How does a binder grip a mostly helical surface where leucine, isoleucine and methionine lie among tyrosine, histidine and arginine? Covering such a site means taking water away from greasy and polar groups alike. Here the surface belongs to an HTH lysR-type domain-containing protein from Saccharospirillaceae, and the binder is a 125-residue nanobody.

Target sequence: MIDLNLYRVFDAVYRERNLTLAGRRLGVSQPAVSNALGRLRSHYNDPLFIRRGREMRPTALAERIVPTVQQALMMLGETLEPGR

Starting nanobody: QVQLVESGGGLVQAGGSLRLSCAASGRTSSIILMGWFRQAPGKEREFVAAIISSGGSTYYADSVKGRFTISRDNAKNTVYLQMNSLKPEDTAVYYCAALAVIRGSSGKTGLDMYWGQGTQVTVSS

Backbone model:
Amino acid sequence: MIDLNLYRVFDAVYRERNLTLAGRRLGVSQPAVSNALGRLRSHYNDPLFIRRGREMRPTALAERIVPTVQQALMMLGETLEPGR
Amino acid sequence: QVQLVESGGGLVQAGGSLRLSCAASGRTSSIILMGWFRQAPGKEREFVAAIISSGGSTYYADSVKGRFTISRDNAKNTVYLQMNSLKPEDTAVYYCAALAVIRGSSGKTGLDMYWGQGTQVTVSS
Repeated sequence: MIDLNLYRVFDAVYRERNLTLAGRRLGVSQPAVSNALGRLRSHYNDPLFIRRGREMRPTALAERIVPTVQQALMMLGETLEPGR
Repeated sequence: QVQLVESGGGLVQAGGSLRLSCAASGRTSSIILMGWFRQAPGKEREFVAAIISSGGSTYYADSVKGRFTISRDNAKNTVYLQMNSLKPEDTAVYYCAALAVIRGSSGKTGLDMYWGQGTQVTVSS
């Protein structure tokens, strides 16, 4: 099941390039970030982010969807509630 | 890959009600979210309401909470926006939108947002 909160996690990982920092941005634990990313990975059948040294680098697929994800979140951001 | 057609707009007096419809066609199984946005003259397009295809969770802009209700008929691939207690400030062109997983021109997986042509809602005082 894909919900909009998984895309909030995707955006945070994209911006921070680091799962721990993404968790801090969202106010959730790093394991929660990792779990959400895992669900997106299954849906897209793509890693979306690959560890390169100390950072998580986006895959080609992740780069393709980022503009649309960010546009959607920006348009919806003031009305979305945590956890939904 | 997805086409959206709005209907149900019109002129209504303040305090009145309207129901907007948005019918989706094409690759509708790839839609993960549908919703409504609006744009008043001289303003940026703003979010109104959305419904998630999976599970049916709904979201509303603060300005419409308690007055507007979004719903979906999955059998018809149609979402509705019931607008009650309408105010002149609700006057706008209302656009249906869908967020969908798509296959790009190169055959690669992506994500796109699709828009309808818009339907005018005018609320007179």

All structures and binding outcomes here are computed predictions, untested by experiment. Numbering runs sequentially along each chain, and residues belong to the nanobody unless marked as the target's. Each step mutates the incumbent, the best design so far.

In the starting model, CDR3 lies against target Y7, Y44 and the helical stretch from L61 to A72, while framework aromatics cover target M75 and L76.

## Step 1: Asparagine at 59

Y59 in CDR2 has no consistent contact with the target. What does Y59->N do to binding?

Nothing notable: predicted binding holds steady, and the incumbent stays. The nanobody shifts, and N59 hydrogen-bonds to the backbone of target M74 and rests against target L76. L33 gains contact with target M75 and L76, while I32 leaves target Y7. The gains and losses may cancel.

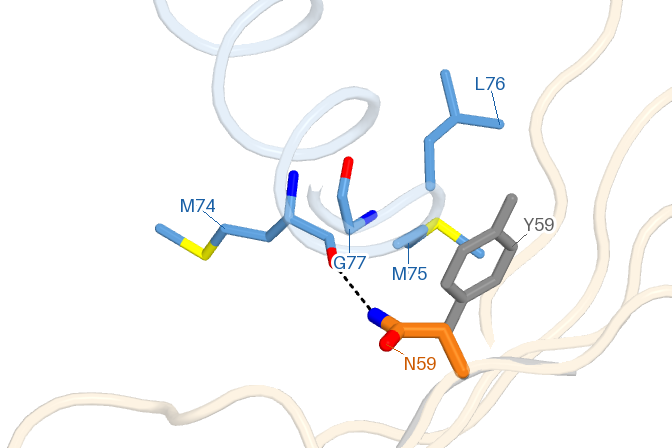
Y59->N near target M74, M75 and L76, with the old binder laid onto the new pose, the old side chain gray, the new one orange and the target blue. Only one of the repeated predictions is pictured each time, with dashes for its possible hydrogen bonds; the discussion ignores those that don't recur across predictions.

## Step 2: Isoleucine at 101

V101 in CDR3 rests against target Y44. Is V101->I likely to harm binding?

No, it is predicted to be neutral, and valine stays. I101 reaches target H43 as well as Y44, and L111 picks up target V69. A little more hydrocarbon apparently adds little beside these polar rings.

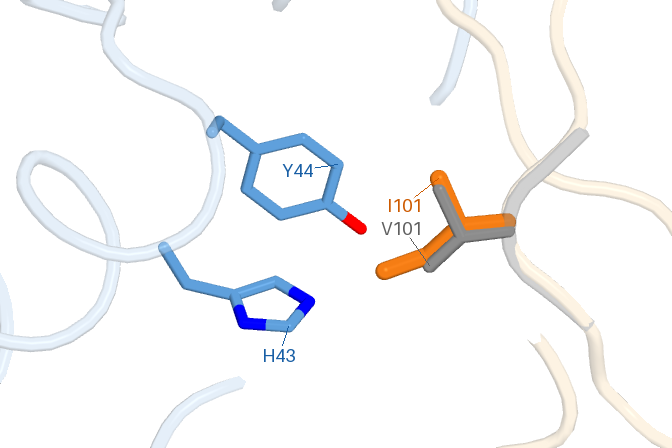
V101->I beside target H43 and Y44.

## Step 3: Phenylalanine at 112

D112 in CDR3 only grazes target T68. Judge the D112->F variant: does binding drop?

No, it holds about level in the model, and the incumbent is unchanged. F112 also just skims target T68, while L111 gains target V69. The position probably lies too near the rim for either charge or ring to matter much.

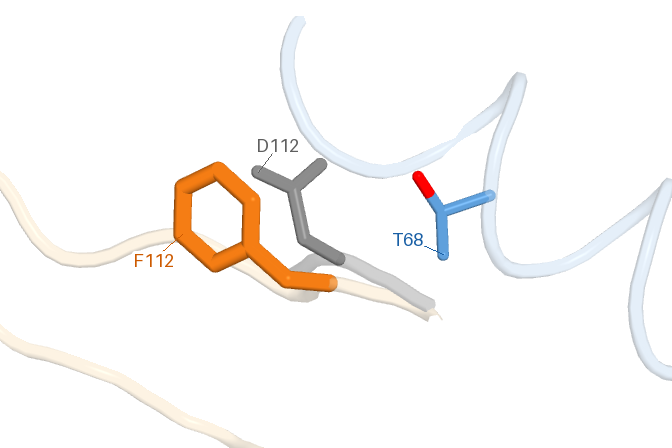
D112->F beside target T68.

## Step 4: Isoleucine at 59, leucine at 112

Y59 has no regular partner on the target, and D112 brushes target T68. Tighter or looser binding after Y59->I with D112->L?

Looser, by prediction, and the pair is dropped. The variant cannot be placed reliably on the target, so no contacts explain the loss. Each position tolerates other single mutations, and neither of these can be blamed alone.

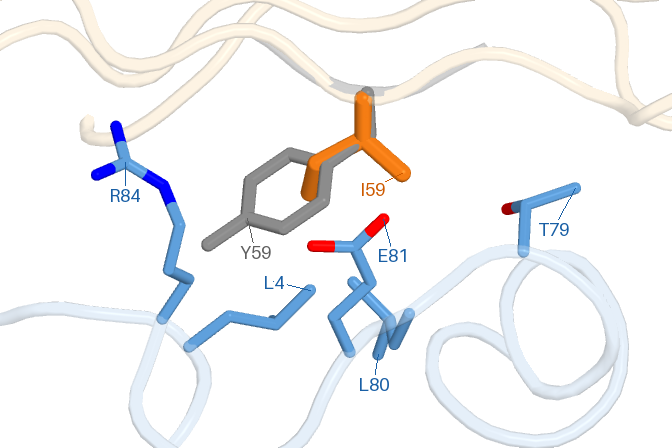
Y59->I laid onto the earlier design's pose, near target L4, T79, L80, E81 and R84.

## Step 5: Histidine at 59

The incumbent's Y59 still makes no lasting target contact. What does Y59->H do to binding?

Predicted binding hardly moves, and tyrosine stays. H59 finds no steady partner either. The pose shifts, bringing L33 against target L76, while K108 loses its packing and T109 its backbone hydrogen bond with target R64. This looks like another even trade.

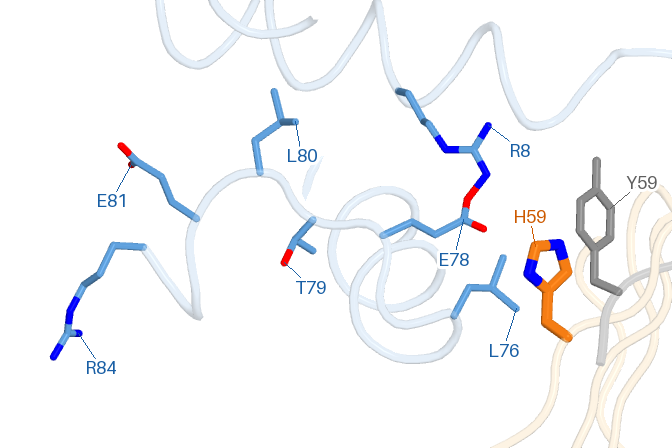
Y59->H with target R8, L76 and nearby residues including E78 and E81.

## Step 6: Valine at 111

L111 in CDR3 nestles among target Y7, I65 and T68, with a backbone hydrogen bond to that threonine. Is L111->V likely to harm binding?

Yes, it is predicted to be harmful, and leucine stays. No dependable bound arrangement emerges. Valine is shorter and branches next to the backbone, so it probably cannot fill the space that leucine occupies.

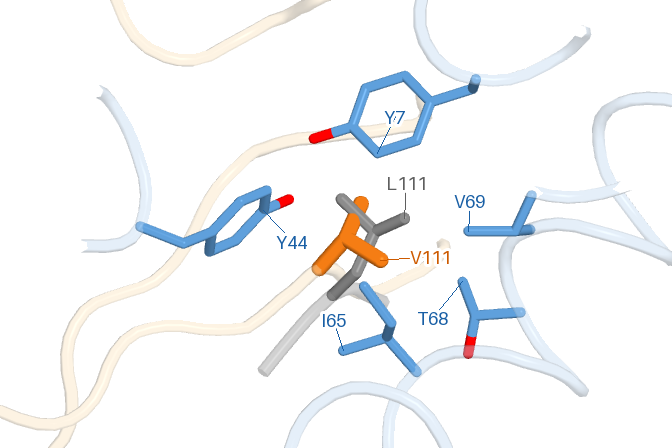
L111->V among target Y7, Y44, I65, T68 and V69.

## Step 7: Threonine at 57, asparagine at 113

S57 in CDR2 has no persistent target contact, while M113 in CDR3 leans on target A72. Judge S57->T with M113->N: does binding drop?

Yes, predicted binding drops, and neither mutation is kept. The pose becomes uncertain. Replacing a greasy contact with a shorter, polar amide is a plausible cause, although the threonine may contribute.

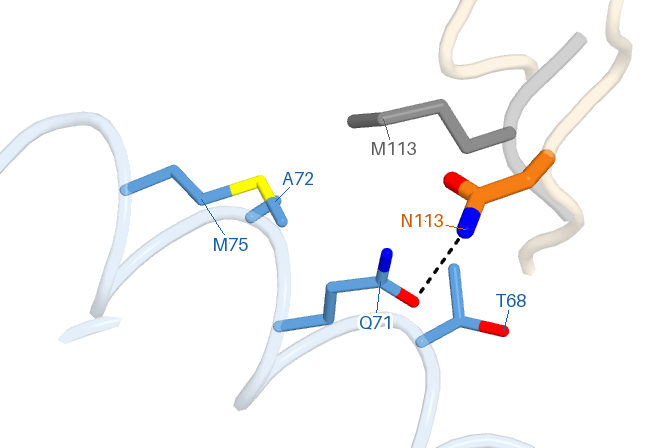
M113->N near target T68, Q71, A72 and M75.

## Step 8: Serine at 52, leucine at 110

I52 in CDR2 lightly touches target I2 and L4, and G110 in CDR3 grazes target I65. Tighter or looser binding after I52->S with G110->L?

Looser, the model suggests, so the incumbent stands. With no trustworthy pose, the cause stays open: serine removes hydrophobic surface, while leucine may crowd the target or disfavor a backbone shape that glycine allows.

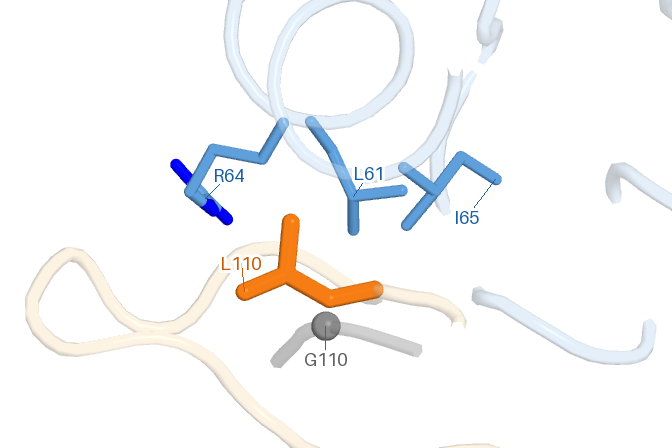
G110->L laid onto the earlier design's pose, near target L61, R64 and I65.

## Step 9: Tyrosine at 99

L99 in CDR3 makes glancing contact with target T68 and A72. What does L99->Y do to binding?

It weakens predicted binding and is discarded. The model finds no convincing placement. Light contact need not mean spare room, and the rigid phenol ring may not fit between loop and helix.

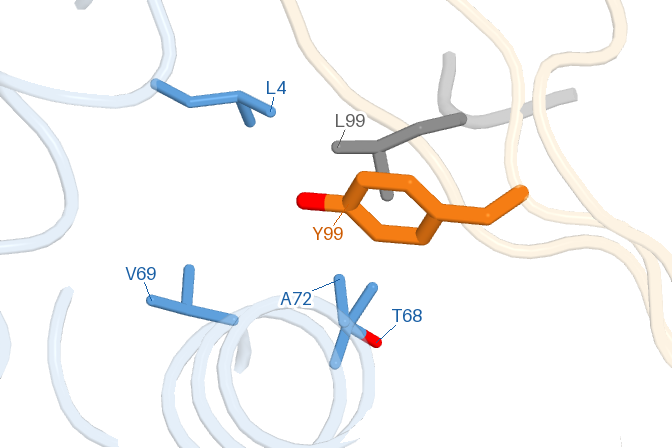
L99->Y near target L4, T68, V69 and A72.

## Step 10: Prolines at 104 and 109

In CDR3, G104 has no stable target contact. T109 lies against target Y44 and L61 and makes a backbone hydrogen bond to target R64. Is G104->P with T109->P likely to harm binding?

No, the pair is predicted to help, and this variant becomes the incumbent. P109 preserves threonine's contacts, and P104 has no steady partner in this model. R103 now lies against target H43 and hydrogen-bonds to it, L111 reaches target V69, and K108's positive charge is no longer close to that of target R64. Proline restricts the backbone, so the pair may hold CDR3 in a shape that suits the site, though neither earns the credit alone.

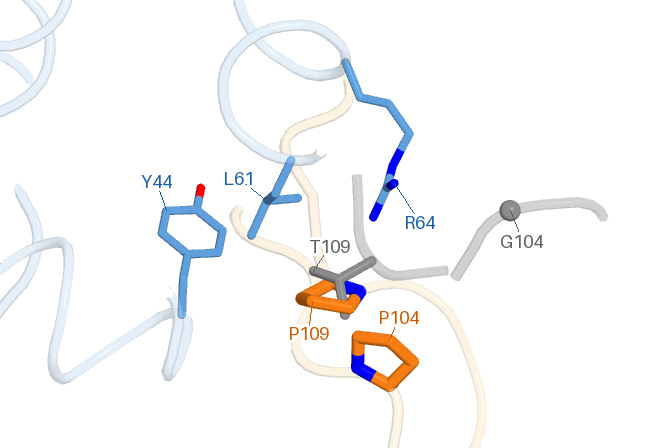
T109->P and G104->P with target Y44, L61 and R64.

## Step 11: Glutamate at 59, arginine at 109

In the new incumbent, Y59 hydrogen-bonds to target R8, and P109 contacts target Y44, L61 and R64. Judge Y59->E with P109->R: does binding drop?

Yes, predicted binding falls sharply, and both are rejected. No reliable pose remains. Arginine gives up proline's rigidity and could repel target R64, but the loss of the tyrosine may also matter.

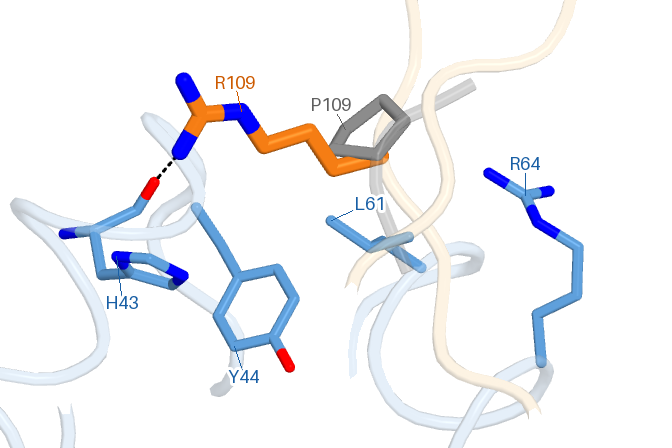
P109->R near target H43, Y44, L61 and R64.

## Step 12: Isoleucine at 33, methionine at 111

L33 in CDR1 skims target L4 and L76, while L111 sits among target Y7, I65, T68 and V69. Tighter or looser binding after L33->I with L111->M?

Far looser in the prediction, so the incumbent stays. The complex is too uncertain to read contacts from. Together with step 6, this suggests that position 111 needs leucine's shape as well as its greasiness, although L33->I could share the blame.

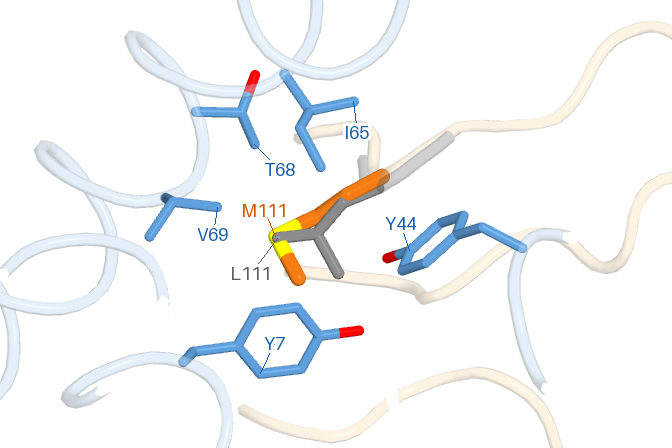
L111->M among target Y7, Y44, I65, T68 and V69.

## Step 13: Valine at 100

A100 in CDR3 does not consistently touch the target. What does A100->V do to binding?

It strengthens predicted binding and joins the prolines in the incumbent. V100 has no steady target contact either. Elsewhere, I32 meets target L4, S54 meets target D3 and Y59 meets target L76, while R103 loses its hydrogen bond to target H43. The benefit seems indirect, perhaps because the branched side chain steadies the loop.

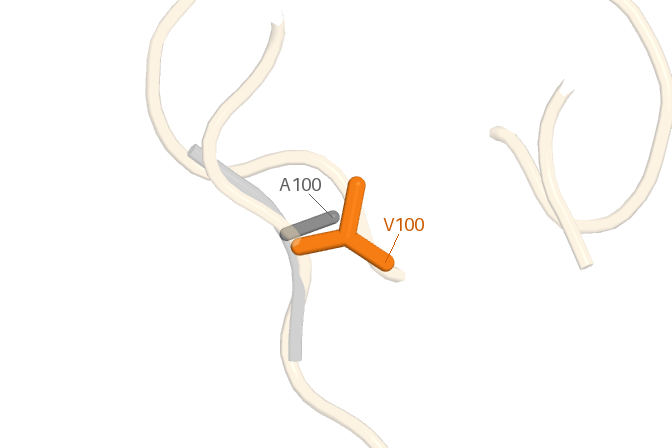
A100->V, with no target residue close enough to draw.

## Step 14: Threonine at 101

V101 now rests against target I2, Y7, H43 and Y44. Is V101->T likely to harm binding?

No, a large gain is predicted, and the mutation is carried forward. T101 still packs against target I2 and H43, and it hydrogen-bonds to target Y7, H43 and Y44. R103 also regains its hydrogen bond to target H43.

Threonine has nearly valine's shape, with a hydroxyl in place of a methyl. It probably satisfies polar groups on the target's rings that valine merely covers, which would also fit the neutral result for isoleucine in step 2.

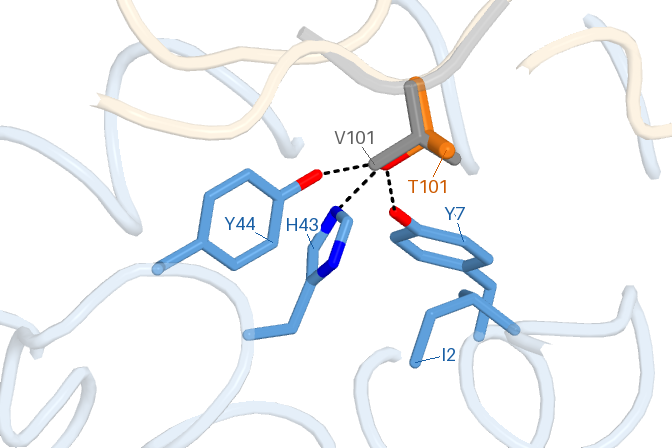
V101->T among target I2, Y7, H43 and Y44.

## Step 15: Tyrosine at 99, tryptophan at 110

L99 brushes target L4, T68 and A72, and G110 now makes a backbone hydrogen bond to target Y44. Judge L99->Y with G110->W: does binding drop?

Yes, computed binding drops steeply, and the pair is set aside. The model settles on no credible pose. L99->Y is already unfavorable alone in step 9, and tryptophan may add crowding, but its share cannot be separated.

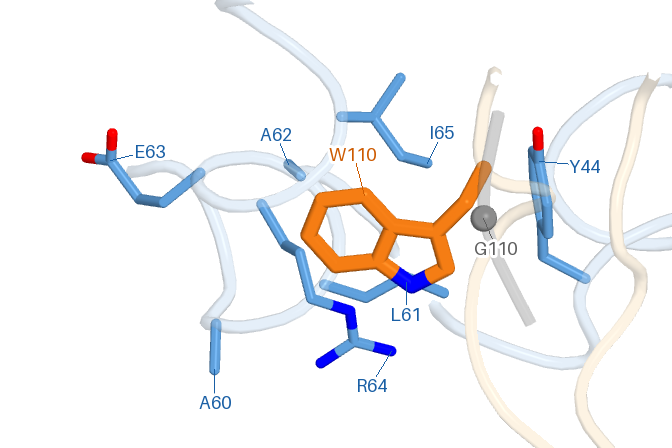
G110->W laid onto the earlier design's pose, near target Y44 and A60 through I65.

## Step 16: Methionine at 99, serine at 104

L99 lightly touches target L4, T68 and A72, while P104 now lies against target Y44. Tighter or looser binding after L99->M with P104->S?

Much looser, by prediction, and the incumbent holds. M99 packs against target Y7 and A72, but S104 has no steady contact. T101 loses its packing with target I2 and its hydrogen bonds to target Y7 and H43. Methionine may disturb that polar network, serine may slacken the loop, or both.

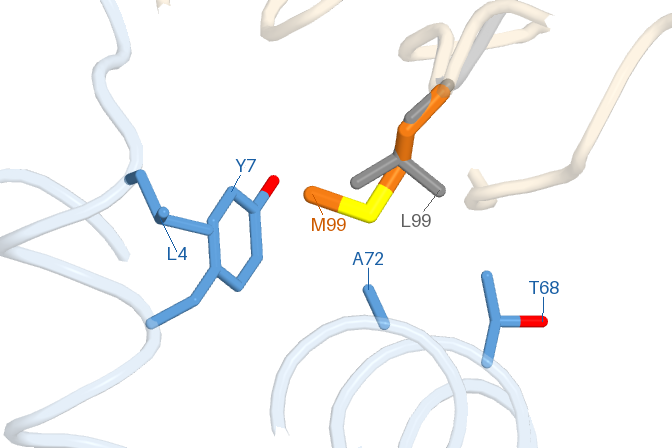
L99->M near target L4, Y7, T68 and A72.

## What this target wants

The best design overall comes from step 14. It carries A100->V, V101->T, G104->P and T109->P, and is predicted to bind far better than the start.

Final nanobody: QVQLVESGGGLVQAGGSLRLSCAASGRTSSIILMGWFRQAPGKEREFVAAIISSGGSTYYADSVKGRFTISRDNAKNTVYLQMNSLKPEDTAVYYCAALVTIRPSSGKPGLDMYWGQGTQVTVSS

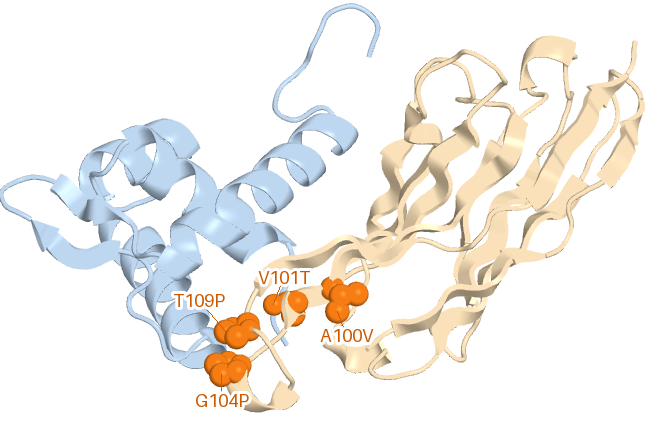
The whole final complex, with the target pale blue, the binder pale orange and side chains that differ from the start as orange spheres.

The predictions favor an interface built around CDR3, with a polar anchor and a hydrophobic one. Position 101 does best with threonine, small and able to hydrogen-bond to target Y7, H43 and Y44. Position 111 does best with leucine, fitted among target Y7, I65, T68 and V69.

Around these anchors, the models favor a restrained loop: valine at 100, the proline pair at 104 and 109 against target Y44, and glycine retained at 110. R103 adds a hydrogen bond to target H43. Outside CDR3, hydrophobic I32 and I52 cover target L4, while L33, F37 and F47 cover the patch at target M75 and L76.

The predictions argue against a shorter side chain at 111 or a bulky ring at 99. Less firmly, because the mutations come in pairs, they disfavor bulk at 110, arginine at 109, serine at 104, asparagine at 113 and methionine at 99 or 111. Single mutations at 59 and 112 bring no predicted benefit. Adding hydrophobic surface is not enough by itself: where the binder covers this target's polar rings, the models favor giving them a hydrogen-bond partner.